# Substitutions in a minibinder against a methyltransferase DNA-binding domain protein

The binder covered a surface of two loop stretches and their neighbouring helices, where exposed backbone lay beside prolines and aromatic side chains. This surface belonged to the target, a methylated-DNA-[protein]-cysteine S-methyltransferase DNA binding domain-containing protein from Gammaproteobacteria.

Target sequence: MSDTSPNHLQTDARQRLYTALAGIPAGYVISYGQLAALAGFTRRARWAGQVLKHLPADTRLPWHRVVNAQGKISLPPGPAAERQKALLEAEGVMVSDSLRINLRQYAWIPPLSDG

Starting minibinder, 74 residues: MSIAEKLTAIMDEMERKRAELRKEEFRLYKAKAKAEKEGSARAAEIQAKLKEIDKKIRKLARIFWKAFQLLLQQ

Structure prediction before any mutation:
Amino acid sequence: MSDTSPNHLQTDARQRLYTALAGIPAGYVISYGQLAALAGFTRRARWAGQVLKHLPADTRLPWHRVVNAQGKISLPPGPAAERQKALLEAEGVMVSDSLRINLRQYAWIPPLSDG
Amino acid sequence: MSIAEKLTAIMDEMERKRAELRKEEFRLYKAKAKAEKEGSARAAEIQAKLKEIDKKIRKLARIFWKAFQLLLQQ
């Protein structure tokens, strides 16, 4: 995109994040920072979280596959966190009572040899 | 059938197959934990099965990801 309008740049950035998110396979998780990096934005984990926070409730994008860098559901304990846990468990991801996921087992690591 | 439709079908199939394998993996993790608690030699057999299932799951995930990357080029 060569359009330098601030509004178009924000729209492009969000769309790139959505595109990256859509590629995360079921049964895996990714951190906010790694998702942003996959979309082309280093050190933008907080921004990624804000973008995902504004997804509509009926989205088909797999926001539930995004966790913090320690492998924890970042939502506070409560119904929303339990909903994310349930969605992950339906995909076969084990989620502890402390809302943690074993990243060694479940972290998505995209193949690096495309090039 | 268009290339995009073929790629989407591959992605759907890979997720469906992976979901089935994840269910088996979950069952085996529970069985391994029981075998370890009992001191049973079966824990090693179960771990070997888990490694093979993990290889299959990762292969399906890589196919899904590659199909998605190709879909983006359409």
């Amino acid at each position: 995109m060569s359009d330098t309008s601030p509004n178009h740049l924000q729209t492009d950035a969000r769309q790139r994040l959505y595109t990256a998110l859509a590629g995360i396979p079921a049964g895996y998780v990714i951190s906010y920072g790694q998702l942003a990096a996959l979309a082309g934005f280093t050190r933008r984990a907080r921004w990624a979280g804000q973008v995902l926070k504004h997804l509509p409730a009926d989205t088909r994008l797999p926001w539930h596959r995004v966790v913090n860098a320690q492998g924890k559901i970042s939502l506070p304990p409560g119904p929303a966190a339990e909903r994310q846990k349930a969605l992950l468990e339906a995909e076969g991801v084990m989620v502890s009572d402390s809302l943690r996921i074993n990243l060694r087992q479940y972290a998505w690591i995209p193949p690096l040899s495309d090039g | 059938m268009s290339i995009a439709e073929k790629l989407t079908a591959i992605m759907d199939e890979m997720e469906r197959k992976r979901a089935e394998l994840r269910k088996e993996e979950f069952r085996l993790y529970k069985a391994k934990a029981k075998a370890e608690k009992e001191g049973s030699a079966r824990a090693a057999e179960i771990q070997a099965k888990l490694k093979e299932i993990d290889k299959k799951i990762r292969k399906l995930a890589r196919i899904f990801w590659k199909a998605f990357q190709l879909l983006l080029q359409q």

The binder's first helix hydrogen-bonded to the backbone of target Ala26 and Gly27 and reached across to Met94, Gln105 and Tyr106. Its second helix laid mostly hydrophobic side chains against a patch that included target Pro25, Tyr28 and Trp108.

All structures and outcomes here were predicted, and none came from measurement. Each mutant was made from the best design so far, the incumbent, and compared with it. Substitutions always refer to the binder.

## Ala61Asn

Ala61, in the binder's second helix, sat against target Pro25, Tyr28 and Trp108. With asparagine there, the mutant was expected to be a weaker binder. Asn61 hydrogen-bonded to Tyr28 and still touched Trp108, but left Pro25. The first helix gained contacts, while binder Ile57 lost Tyr28 and hydrogen bonds to target Gln105 disappeared. A larger, polar residue probably fitted this hydrophobic spot poorly.

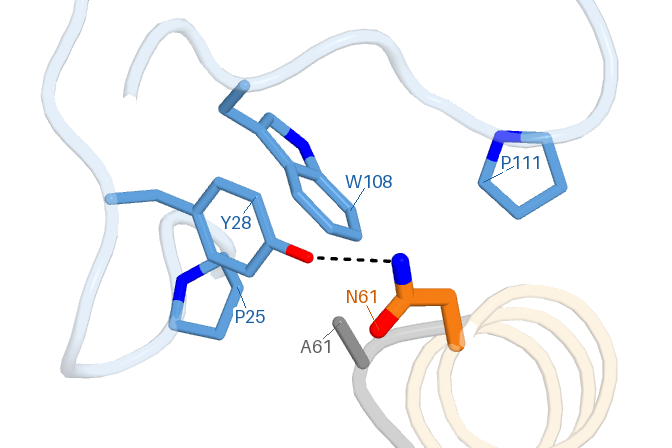
Ala61Asn, with the old side chain in gray, the new one in orange and target Pro25, Tyr28, Trp108 and Pro111 in blue. Dashes in these pictures mark polar contacts in a single prediction; only those that persist from model to model count as bonds in the text.

## Arg22Leu and Phe64Tyr

Binder Arg22, in the first helix, hydrogen-bonded to the backbone of target Gly27 and touched Tyr106, while Phe64, in the second, rested on target Pro25. Replacing them with leucine and tyrosine made binding far less likely, by the model. No reliable arrangement of the complex emerged, and this pair alone could not show which substitution mattered.

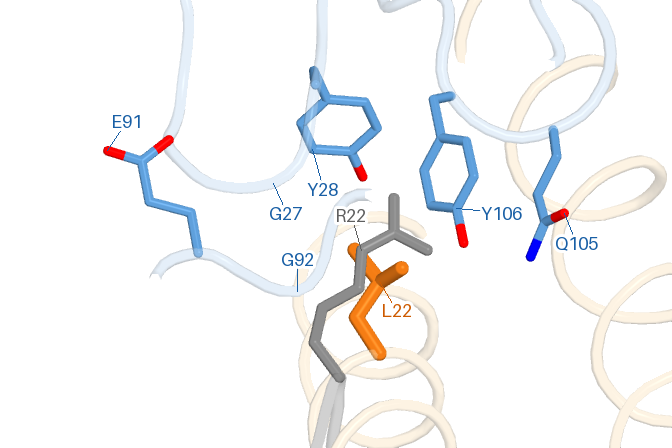
Arg22Leu beside target Gly27, Tyr28 and Tyr106.

## Arg58Asn

Asparagine replaced Arg58, a second-helix residue that hydrogen-bonded to the backbone of target Gln105. A much weaker binder was expected, and its placement was uncertain. Asparagine may have been too short to reach the target, and it also tends to destabilize helices.

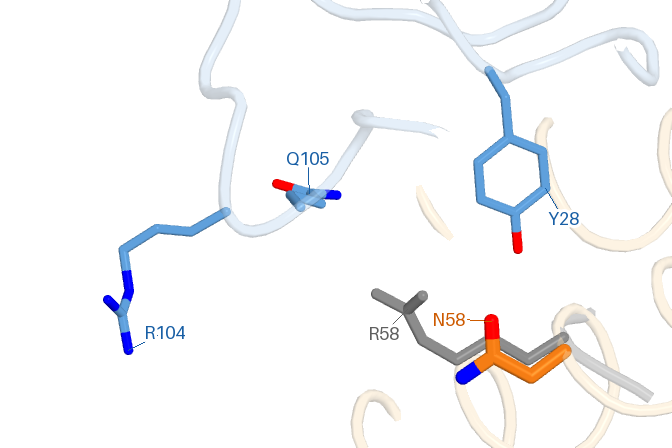
Arg58Asn, overlaid on the incumbent's pose, near target Tyr28, Arg104 and Gln105.

## Arg22Lys

This substitution put lysine where Arg22 had met target Gly27 and Tyr106. By the model, the mutant was about as likely to bind as the incumbent, which was retained. Lys22 gave up both contacts and hydrogen-bonded to the backbone of target Gly92. A long, positively charged donor apparently could serve here with either backbone partner.

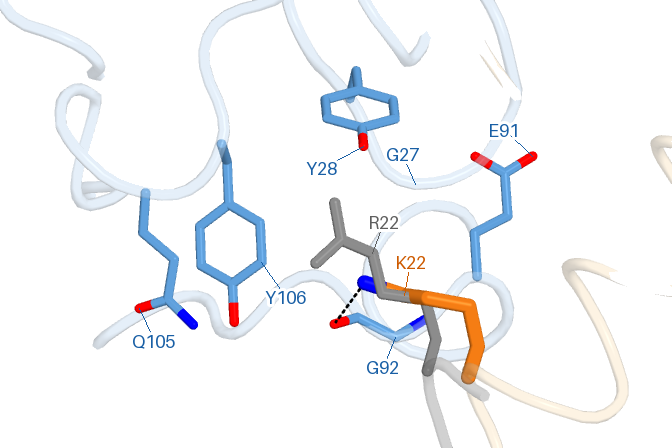
Arg22Lys among target Gly27, Gly92 and Tyr106.

## Arg18Phe and Arg22His

The first-helix residues Arg18 and Arg22, hydrogen-bonded to the backbone of target Ala26 and Gly27 respectively, became phenylalanine and histidine. The mutant was expected to be a far weaker binder. Its contacts could not be assigned, but losing both long donors plausibly loosened the hold on that loop.

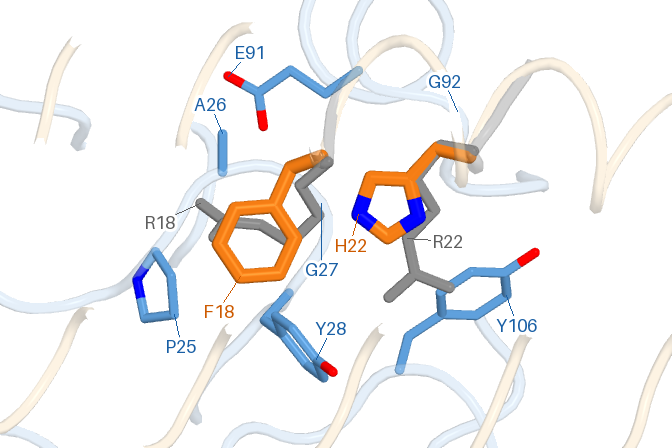
Arg18Phe and Arg22His, overlaid on the incumbent's pose, with target Ala26, Gly27 and Tyr28.

## Phe26Arg and Phe64Val

Binder Phe26, in the first helix, lay against target Met94, and Phe64 against target Pro25. With arginine and valine in their places, the model rated binding much less likely and gave no dependable complex. Lost aromatic packing at either site or both could have been responsible.

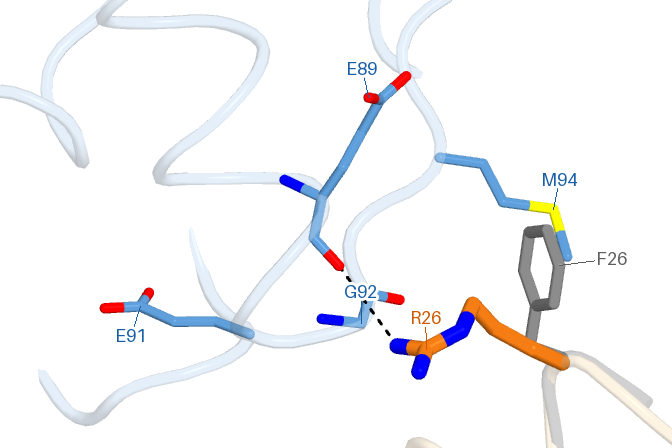
Phe26Arg near target Glu91, Gly92 and Met94.

## Arg18Lys

Lysine took the place of Arg18, which hydrogen-bonded to the backbone of target Ala26. The expected result was a far weaker binder, with no well-defined position on the target. Because the charge was conserved, arginine's longer reach or its flat, multi-donor guanidinium group probably mattered.

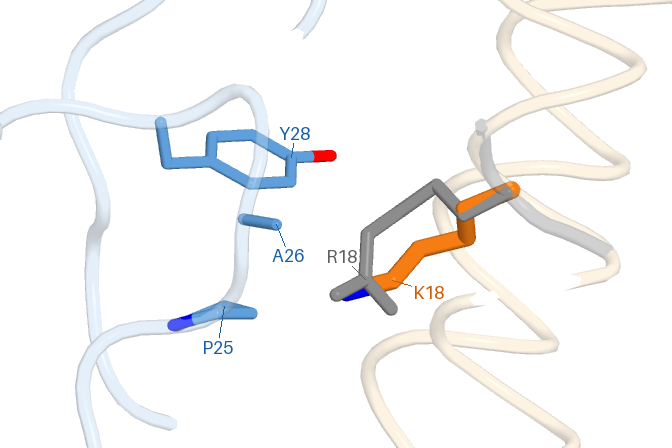
Arg18Lys, overlaid on the incumbent's pose, beside target Pro25, Ala26 and Tyr28.

## Ala61Val and Phe64His

Valine and histidine replaced Ala61 and Phe64, which both touched target Pro25; the alanine also met Tyr28 and Trp108. Binding became far less likely, by the model, and the interface was unresolved. Crowding by the branched valine and the greater polarity of histidine were both possible causes.

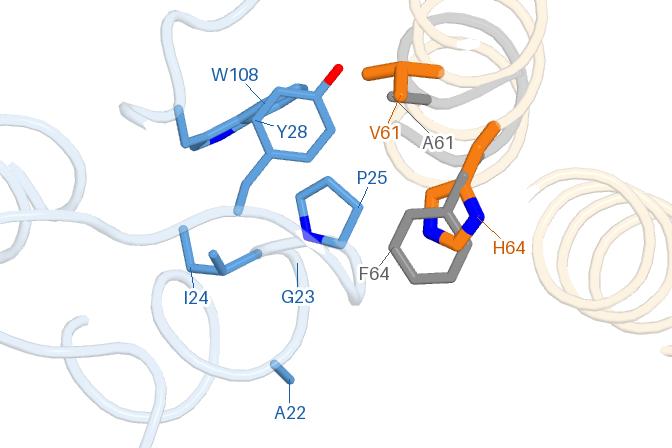
Ala61Val and Phe64His with target Pro25, Tyr28 and Trp108.

## Glu15Ala and Glu25Met

In the binder's first helix, Glu15 hydrogen-bonded to the backbone of target Ala26, whereas Glu25 only grazed target Gln105. Changing them to alanine and methionine was expected to give a much weaker binder. No trustworthy pose resulted. Alanine's inability to make that hydrogen bond was one explanation, although the two effects were not separated.

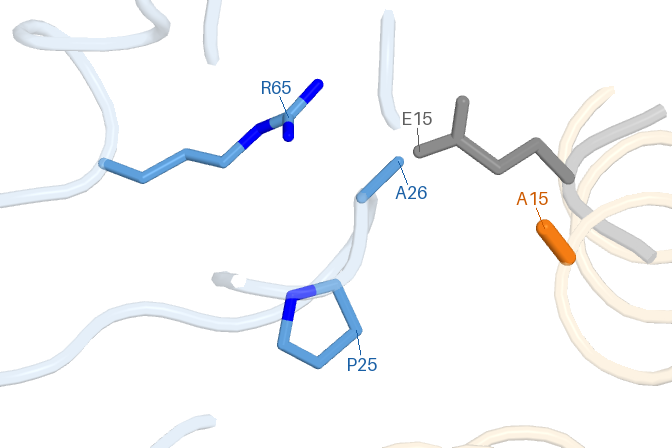
Glu15Ala near target Pro25, Ala26 and Arg65.

## Arg22Met and Phe68Met

Methionine replaced both Arg22, at target Gly27 and Tyr106, and the second-helix Phe68, which covered target Thr19, Ala22 and Gly23. The model found this mutant far less likely to bind and could not place it securely. Removal of a charged donor, a broad ring or both may have been the cause.

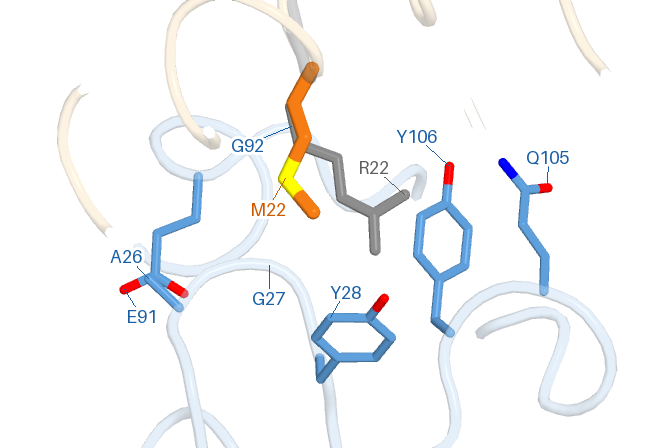
Arg22Met, overlaid on the incumbent's pose, among target Gly27, Gly92 and Tyr106.

## Phe26Lys

Binder Phe26, the partner of target Met94, was changed to lysine. A far weaker binder was expected, and its contacts were uncertain. Methionine packs well against aromatic rings, and a flexible, charged side chain was probably a poor replacement.

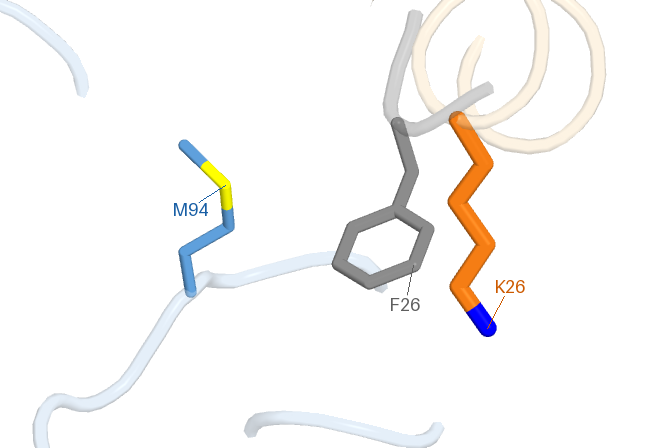
Phe26Lys, overlaid on the incumbent's pose, next to target Met94.

## Arg22Leu

Here leucine replaced Arg22, at target Gly27 and Tyr106, with no accompanying substitution. This sufficed to make binding much less likely, by the model. Although the geometry was unreliable, the contrast with lysine suggested a need for length, positive charge or hydrogen bonding.

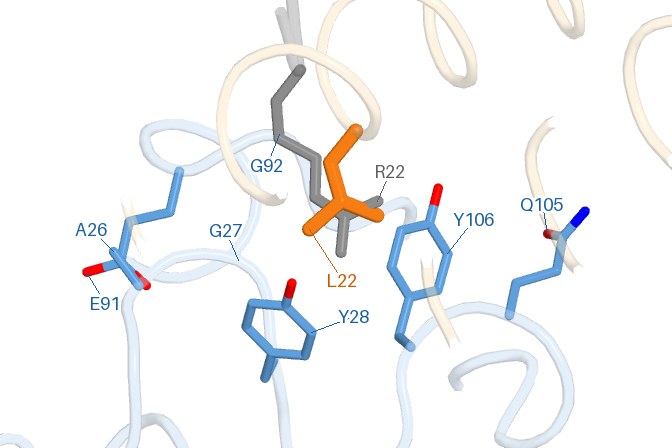
Arg22Leu with target Ala26, Gly27, Gly92 and Tyr106.

## Arg58Met and Ala61Ile

Binder Arg58 reached the backbone of target Gln105, and Ala61 nestled among target Pro25, Tyr28 and Trp108. The mutant carrying methionine and isoleucine was expected to be a much weaker binder. It had no clear docking position. Isoleucine may have been too bulky, but the loss of arginine could also have contributed.

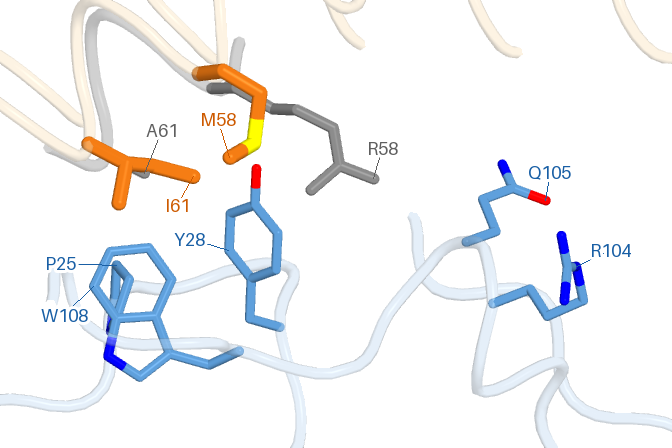
Arg58Met and Ala61Ile, overlaid on the incumbent's pose, near target Tyr28, Gln105 and Trp108.

## Glu15Met

Methionine was substituted for Glu15, a hydrogen-bond partner of the target Ala26 backbone. By the model, the mutant was far less likely to bind, and no interface could be read reliably. As with alanine, the side chain lacked a carboxylate, suggesting that this site favored a good hydrogen-bond acceptor.

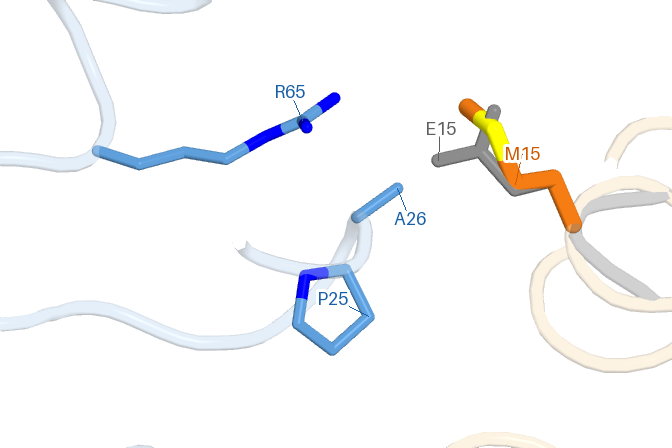
Glu15Met, overlaid on the incumbent's pose, beside target Pro25, Ala26 and Arg65.

## Phe64Leu

Binder Phe64, resting on target Pro25, became leucine. The expectation was a far weaker binder, whose orientation remained undetermined. Hydrophobicity alone seemed insufficient, perhaps because a flat phenyl ring fits especially well against proline.

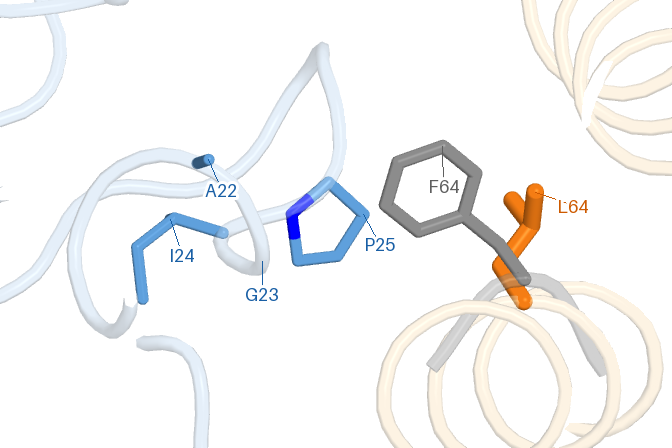
Phe64Leu, overlaid on the incumbent's pose, with target Gly23, Ile24 and Pro25.

## Glu15Asp

Aspartate replaced Glu15 opposite the backbone of target Ala26. This mutant was expected to be a far stronger binder and displaced the starting design as the incumbent.

Asp15 kept the hydrogen bond and also packed against Ala26. Elsewhere, binder Ala19 gained contact with target Glu91, and Phe64 with target Ile24, while Arg58 lost its bond to target Gln105 and Ala61 left target Pro25. The shorter side chain may have let the helix sit closer to the loop while holding its carboxylate with less flexibility, though these modest shifts did not fully explain so large a gain.

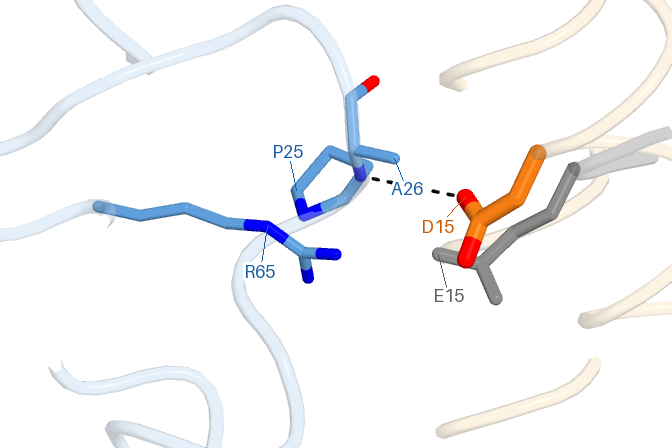
Glu15Asp beside target Pro25, Ala26 and Arg65.

## Ala19Ile and Leu72Gln

With Asp15 carried forward, isoleucine replaced the first-helix Ala19, which touched target Glu91, and glutamine replaced the second-helix Leu72, which touched target Thr19. The mutant was more likely to bind, by the model, and both substitutions were kept.

Ile19 spanned target Ala26 and Glu91, Gln72 only brushed target Thr19, and binder Arg18 gained packing against target Tyr28. Isoleucine plausibly filled space that alanine had left open, and glutamine may have suited the interface edge, but neither was tested alone.

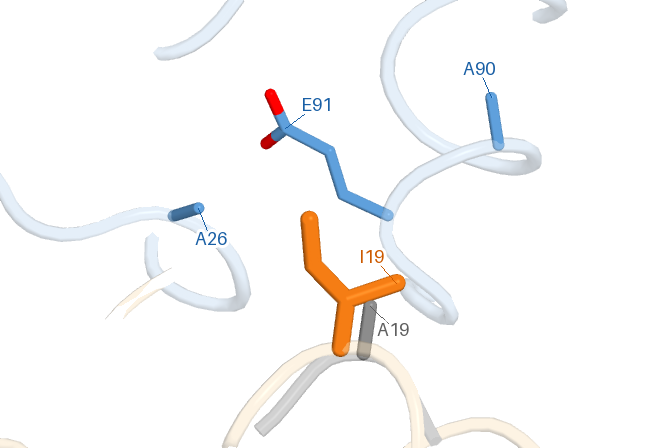
Ala19Ile with target Ala26, Ala90 and Glu91.

## The design with Glu15Asp, Ala19Ile and Leu72Gln

The best design overall carried these three substitutions. It was expected to be a far stronger binder than the starting design, and its interface was predicted with confidence.

Final sequence: MSIAEKLTAIMDEMDRKRIELRKEEFRLYKAKAKAEKEGSARAAEIQAKLKEIDKKIRKLARIFWKAFQLLQQQ

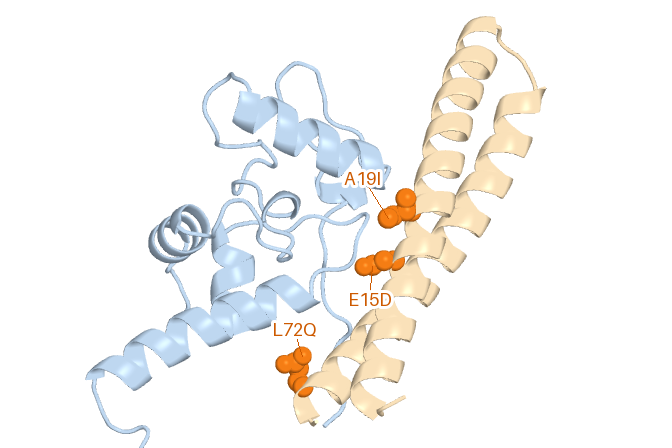
The final complex, with the target in pale blue, the binder in pale orange and side chains that differ from the start as orange spheres.

## What the predictions favored

On the first helix, the predictions favored polar side chains matched to the backbone of target Ala26 and Gly27: a short carboxylate at binder position 15, arginine at 18, and arginine or lysine at 22. Hydrophobic contacts lay alongside, with binder Phe26 and Tyr29 on target Met94. Ile19 bridged target Ala26 and Glu91, although its support came only from the pairing with Gln72.

On the second helix, they favored a small alanine at position 61 against target Tyr28 and Trp108, and phenylalanine at 64 against target Pro25. Binder Ile57, Trp65 and Phe68 extended this hydrophobic face but were not varied individually. Arginine was preferred to asparagine at 58, even though its hydrogen bond was absent from the final design.

By the model, the changes to avoid were nonpolar residues at binder positions 15 and 22, lysine at 18, a positive charge in place of Phe26, a larger polar residue at 61 and an aliphatic replacement for Phe64.